# Shaping a minibinder against RuvC, one mutation at a time

A lone tryptophan sits on a strand of our target, the bacterial crossover junction endodeoxyribonuclease RuvC. The site around it includes a neighbouring strand, a helix rich in charged side chains and a polar loop.

Target sequence: MIVLGIDPGLANTGWGIIEERSGQVRCRAYGCIKTSAGSDLAVRLRHIADDVNAVVERYHPEEAAIEGVYFGANVRSAIPTAHARGAALVACSLCGVEVGEYTPMQIKQAVVGTGAADKAQVAYMVRTLLHLDHDPRPDHAADALACAICHTHLRRTAQLSKGSYMIERGNGYS

Starting minibinder, 75 residues: MSLELEEPSPEFLAFVARMRAEVRSDEEYLPSEPGQVAILRFEDEDGDEWAVFYEPSDDEVSAVLLRSSAARRRR

Folding the sequences together gives this model.
């Protein structure tokens, strides 16, 4: 199974492609989409959507994973993230790629084993799990890969629950 | 496959060669790690827009068509 992870940001959107087979994960590719603060918002969002579309067309992920927006300390910093997130979601939808959404706590729990993990712990575990020679850079790419890894864990649980529910609904009870 | 560029034109190959030279000469644009990929924009002489993927560890280049000039002119 091929999974696309996305860590949205208006100036920097991280992306990562991983392949999962028999519970093992490997990195196929990762990078960062950079947009210029000198460009109009609409142009920056088109850039993000176009690059996400190109990543999907190049690597053919079956599913995607995206980090949710958290409004904790500073709403102003969350708005540009939400714009970029919307652009990425539209691109995935237009390509027919289903998207799982995960909180920072879910991602940290899945990758490190604690929701209280710091960035260095997350980057180290991403490197270790994916057998990389160095911590992936920039931080946005590492976070995107972490999101993709999280998806491989949580999608299995969701699929088992969804399958059970779908079977009961499909029995034709009226 | 989803790759749109099967037989690259001489103009595209010349662009890729220039892009590689610029990437090698400018550390700001060069990915430094295995698996790290740069996505660059290219518009060919026909007005088609491409996303060009460059992976320096394998010196690999690939391209995805973003917009055809013919599709933009549709009636």
């Amino acid at each position: 199974m091929i999974v696309l992870g996305i860590d949205p940001g208006l100036a920097n959107t991280g992306w990562g492609i991983i392949e999962e087979r028999s519970g093992q994960v490997r990195c196929r590719a990762y990078g960062c989409i950079k947009t210029s603060a000198g460009s109009d918002l609409a142009v920056r969002l088109r850039h993000i959507a176009d690059d996400v579309n190109a990543v999907v067309e190049r690597y053919h992920p079956e599913e995607a994973a995206i980090e949710g927006v958290y409004f904790g300390a500073n709403v102003r910093s969350a708005i540009p993230t939400a714009h970029a997130r919307g652009a990425a979601l539209v691109a995935c939808s237009l390509c027919g790629v289903e998207v799982g959404e995960y909180t920072p706590m879910q991602i940290k729990q899945a990758v490190v084993g604690t929701g209280a993990a710091d960035k260095a712990q997350v980057a180290y575990m991403v490197r270790t799990l994916l057998h990389l020679d160095h911590d992936p850079r920039p931080d946005h790419a590492a976070d995107a890969l972490a999101c993709a890894i999280c998806h491989t864990h949580l999608r299995r649980t969701a699929q088992l629950s969804k399958g059970s529910y779908m079977i009961e609904r499909g029995n034709g009870y009226s | 496959m989803s790759l749109e560029l099967e037989e690259p034109s001489p103009e595209f190959l010349a662009f890729v060669a220039r892009m590689r030279a610029e990437v090698r000469s400018d550390e700001e644009y060069l990915p430094s790690e295995p698996g790290q990929v740069a996505i660059l924009r290219f518009e060919d002489e026909d007005g088609d827009e491409w996303a060009v993927f460059y992976e320096p560890s394998d010196d690999e280049v690939s391209a995805v068509l973003l917009r055809s000039s013919a599709a933009r002119r549709r009636r």

In the starting model, the binder's strands lie against the target helix from Arg46 to Tyr59, while a binder loop meets target Trp15, Tyr30, His134 and Arg137. Nothing here is measured in the laboratory: every structure and binding effect is a computational prediction. Each step makes one mutation in the best design so far, called the reference.

## Step 1: E60N

For the E60N variant, predicted affinity declines sharply. Glu60, on the binder's third strand, only grazes target Arg58, yet with asparagine there the complex has no reliable model. Losing a negative charge near the arginine may matter, but so light a contact hardly explains so large a loss. Glu60 stays.

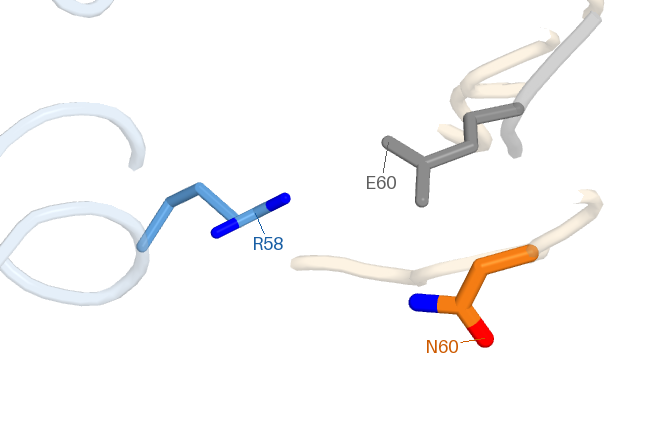
E60N laid onto the earlier pose beside target Arg58, with the old side chain gray, the new one orange and target residues blue. These views use one predicted model apiece and draw its polar contacts as dashes; a bond that most other predictions lack is treated as absent in the text.

## Step 2: S62A

The computed verdict on S62A is a large loss. Ser62, on the same binder strand, rests against target Arg58 and hydrogen-bonds to it. Alanine lacks the hydroxyl, and the variant cannot be placed with confidence, which suggests that this small polar contact helps position the strand. Ser62 is retained.

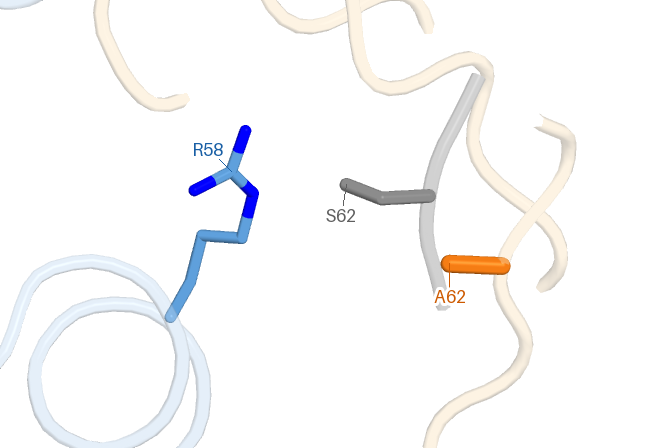
S62A laid onto the earlier pose, with target Arg58.

## Step 3: V64K

In silico, V64K should greatly lower affinity for the target. Binder Val64, also on the third strand, nestles against Ala54, Glu57 and Arg58 of the target helix. Lysine yields no convincing bound arrangement, probably because a long, charged side chain fits poorly where a compact, nonpolar one sits. The mutation is dropped.

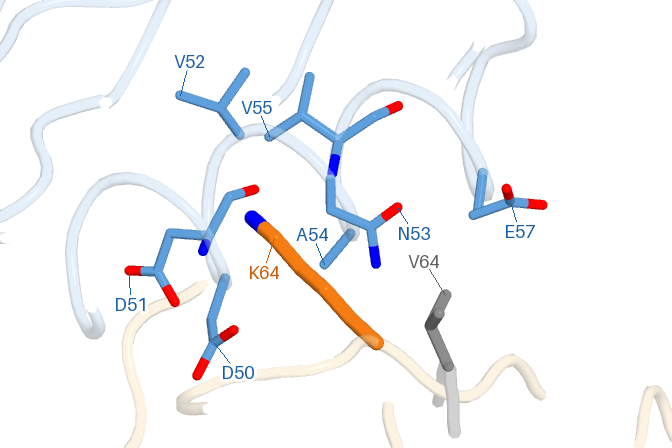
V64K laid onto the earlier pose, with target residues including Asp50, Ala54 and Glu57.

## Step 4: R67P

Relative to the reference, R67P is predicted to make a far poorer binder. Binder Arg67 forms a salt bridge with target Asp50 and leans on target Arg46 despite their like charges. Proline removes the charge and the backbone NH, and it tends to distort strands. The variant's placement is too uncertain to separate these possible causes. Arg67 stays.

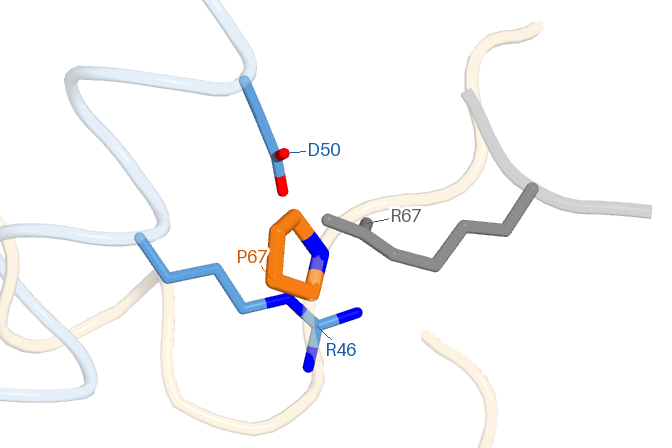
R67P laid onto the earlier pose, with target Arg46 and Asp50.

## Step 5: V64D

With V64D in place, the binder is expected to fall far short of the reference. No dependable pose replaces valine's fit against target Ala54, Glu57 and Arg58. Repulsion from Glu57 could contribute, but lysine fails here too, so the simpler inference is that this position prefers a nonpolar side chain to either charge. Val64 remains.

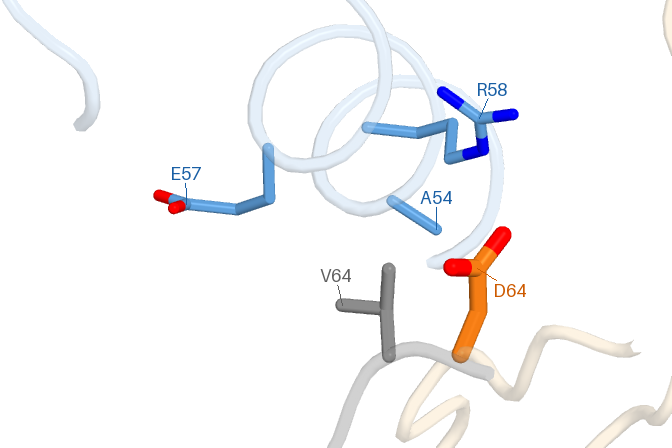
V64D laid onto the earlier pose, with target Ala54, Glu57 and Arg58.

## Step 6: V37I

Were the binder to take on V37I, the predicted result would be a large loss of binding. Val37, in the binder loop, lies against target Trp15 and makes a backbone-to-backbone hydrogen bond with target Tyr30. Isoleucine adds just one carbon, yet leaves the pose unresolved. Its bulkier branched shape may disturb the backbone pairing, though the contacts cannot confirm this. Val37 is kept.

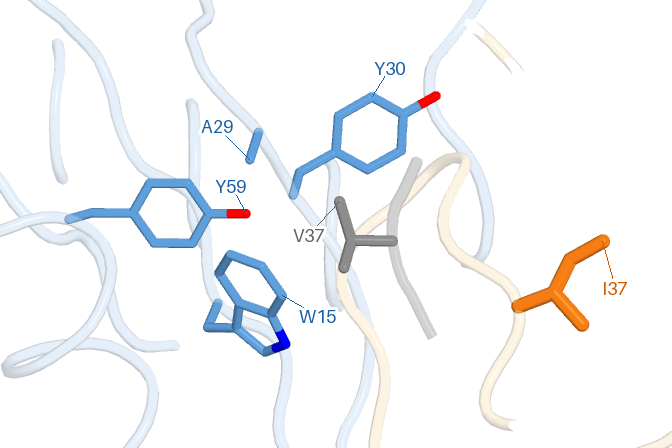
V37I laid onto the earlier pose, with target Trp15, Ala29, Tyr30 and Tyr59.

## Step 7: L66A

For the L66A variant, modelled affinity declines. Leu66, on the binder's third strand, covers target Asp50, which alanine scarcely reaches. Elsewhere, binder Arg41 settles against target His47, and binder Glu49 comes close to the like-charged Asp50. Lost packing and added repulsion plausibly share the blame, and the leucine stays.

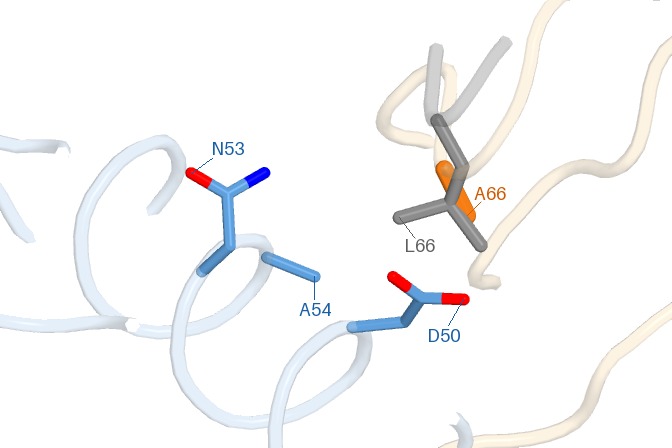
L66A with target Asp50, Asn53 and Ala54.

## Step 8: L30D

The computed verdict on L30D is a large gain. Leu30, in the binder loop, has no lasting contact with the target, whereas aspartate forms a salt bridge with target Arg137. Binder Glu28 also gains one with target Lys34, while binder Ile39 and Arg67 lose their packing against target Asp51 and Arg46, respectively. Pairing an acidic loop with these basic residues appears to outweigh those losses. This variant becomes the reference.

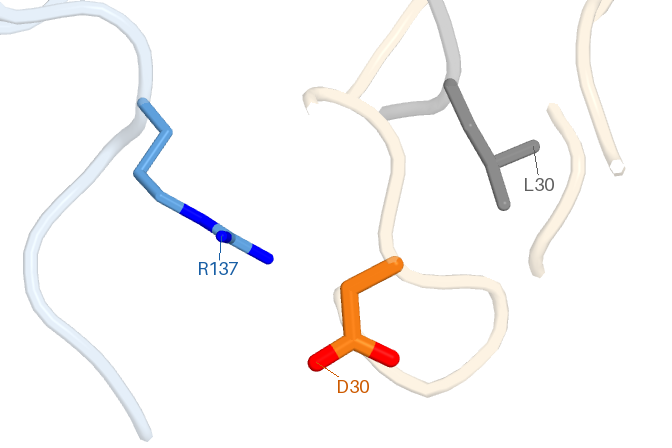
L30D with target Arg137, the old binder laid onto the new pose.

## Step 9: E33R

In silico, E33R should leave affinity about the same. Glu33, in the binder loop, hydrogen-bonds to target Tyr30 and touches target His134. Arginine gives up the hydrogen bond but lies against both His134 and Arg137 of the target. The trade seems even, suggesting that a negative charge is not essential here. The reference keeps Glu33.

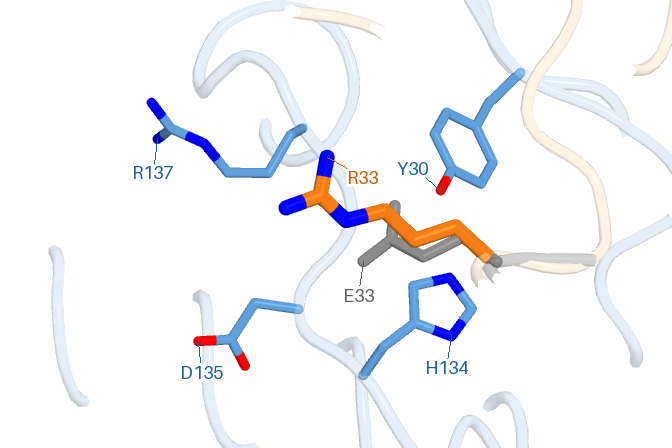
E33R with target Tyr30, His134, Asp135 and Arg137.

## Step 10: V37E

Relative to the reference, V37E gives a roughly equivalent binder in the prediction. Glutamate preserves valine's contacts with target Trp15 and Tyr30, and adds a salt bridge to target Arg58 and a hydrogen bond to target Tyr59. Binder Phe53 exchanges its contact with Tyr59 for one with Trp15, and binder Ile39 again meets target Asp51.

The cost of stripping water from a carboxylate may cancel the new bonds. Since glutamate is tolerated, isoleucine's problem may be shape more than size, although the two are tested on different references. V37E is not carried forward.

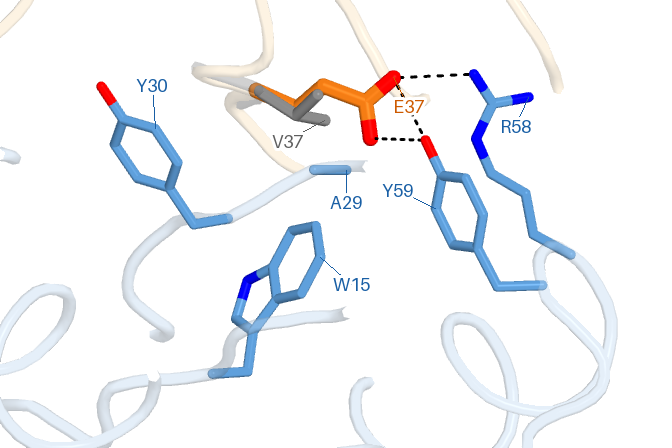
V37E with target Trp15, Tyr30, Arg58 and Tyr59.

## Step 11: E33Q

With E33Q in place, the binder is predicted to outperform the reference. Glutamine keeps the hydrogen bond to target Tyr30 and the packing against target His134. It also reaches Leu132 in the target loop and hydrogen-bonds to the backbone of Asp133 and His134.

Unlike a carboxylate, an amide can donate hydrogen bonds as well as accept them. That versatility, at the same side-chain length, probably explains the gain, since arginine also removes the negative charge and brings no benefit. E33Q joins L30D in the reference.

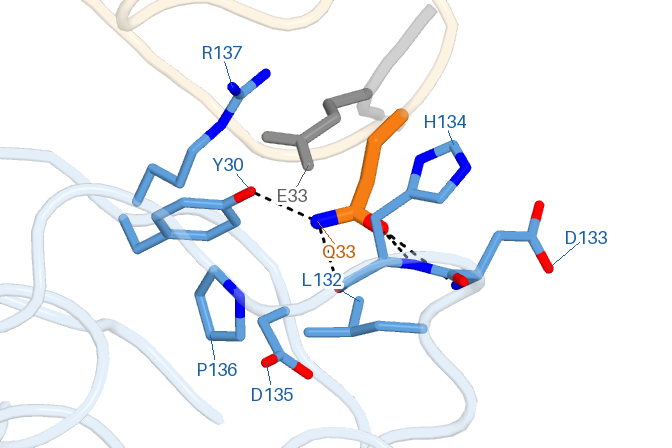
E33Q with target Tyr30 and the loop from Leu132 to Arg137.

## Step 12: Q36H

Were the binder to take on Q36H, little change in binding would be expected. Like Gln36 in the binder loop, histidine rests on target Tyr30 and hydrogen-bonds to the backbone of target Arg137, and it adds packing against that arginine. Binder Tyr29 and Asp30 also gain contacts with Arg137, while binder Gln33 loses its packing against target His134. The loop seems to rearrange without net benefit, so Gln36 stays.

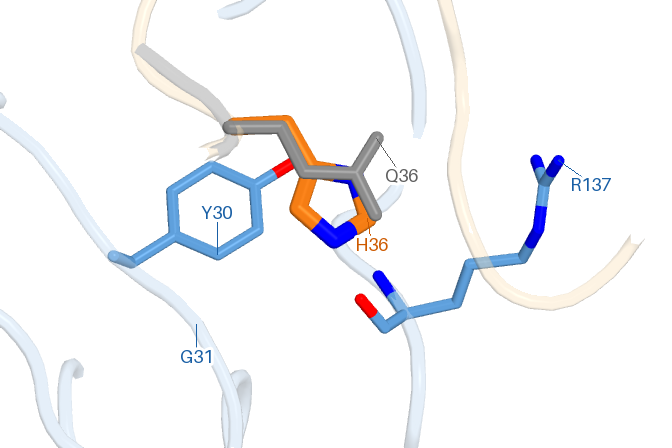
Q36H with target Tyr30, Gly31 and Arg137.

## Step 13: E49V

For the E49V variant, predicted affinity declines. Glu49, on the binder's second strand, forms a salt bridge with target Arg46. Valine, short and uncharged, makes no persistent contact, so the missing charge pair is the likely cause. Glu49 is retained.

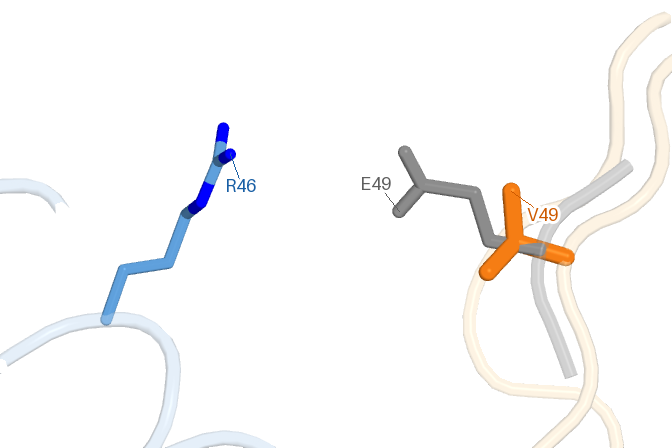
E49V with target Arg46.

## Step 14: L3V

The computed verdict on L3V is neutral. In this loop near the binder's amino terminus, neither leucine nor valine holds a contact with the target, which fits the result. The reference is unchanged.

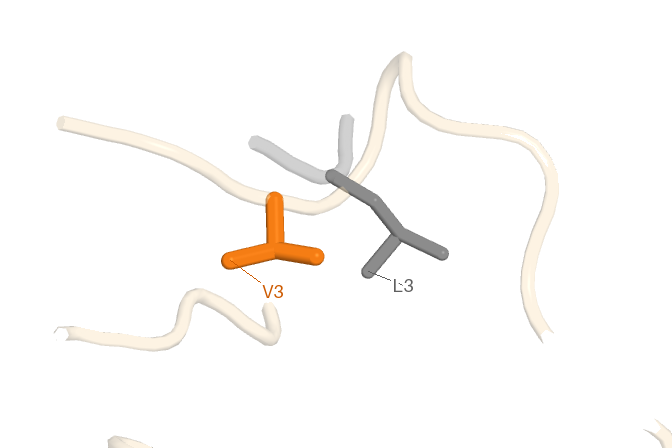
L3V, with no target residue near enough to be drawn.

## Step 15: E4R

In silico, E4R should not appreciably alter affinity. Neither Glu4 nor its replacement in the binder's terminal loop engages the target consistently, so even a charge reversal seems to matter little. The mutation is not kept.

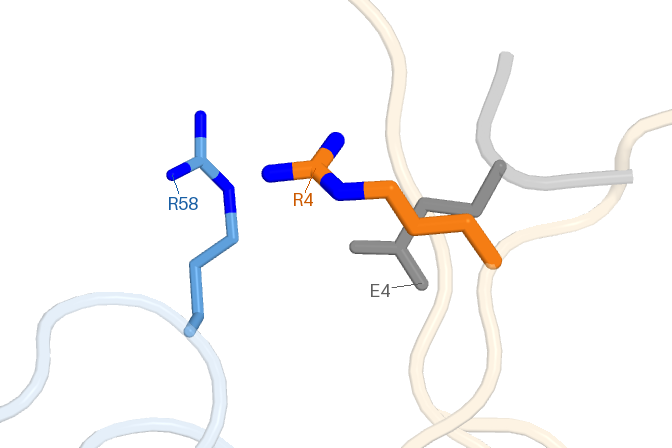
E4R with target Arg58.

## The resulting design

The best design overall carries L30D and E33Q. It is predicted to bind far better than the start, and its interface is modelled with confidence.

Final sequence: MSLELEEPSPEFLAFVARMRAEVRSDEEYDPSQPGQVAILRFEDEDGDEWAVFYEPSDDEVSAVLLRSSAARRRR

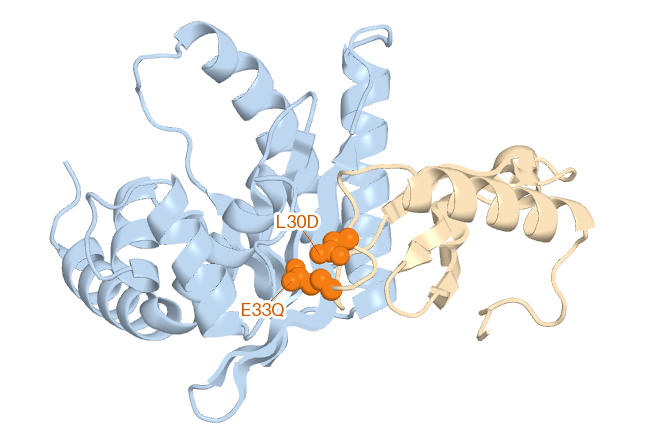
The whole final complex, with the target pale blue, the binder pale orange and the side chains changed by L30D and E33Q as orange spheres.

## What RuvC wants from a binder

Along the target helix, the predictions favor nonpolar packing flanked by polar partners. Binder Phe53, Val64 and Leu66 supply the packing. Binder Glu60 and Ser62 engage target Arg58, while binder Glu49, Arg67 and Arg41 pair with target Arg46, Asp50 and Asp51, respectively. The roles of Phe53 and Arg41 rest on modelled contacts alone.

At the target strands, they favor backbone pairing of binder Gly35 and Val37 with target Tyr30, and valine or glutamate at position 37 against target Trp15. At the target loop, they favor an amide at binder position 33 and aspartate at 30. That aspartate's partner can vary: it first pairs with target Arg137, but hydrogen-bonds to target His134 in the final model.

In the binder, the predictions argue against a charge at 64, isoleucine at 37, proline at 67, trimming 62 or 66 to alanine, and giving up the acids at 49 and 60.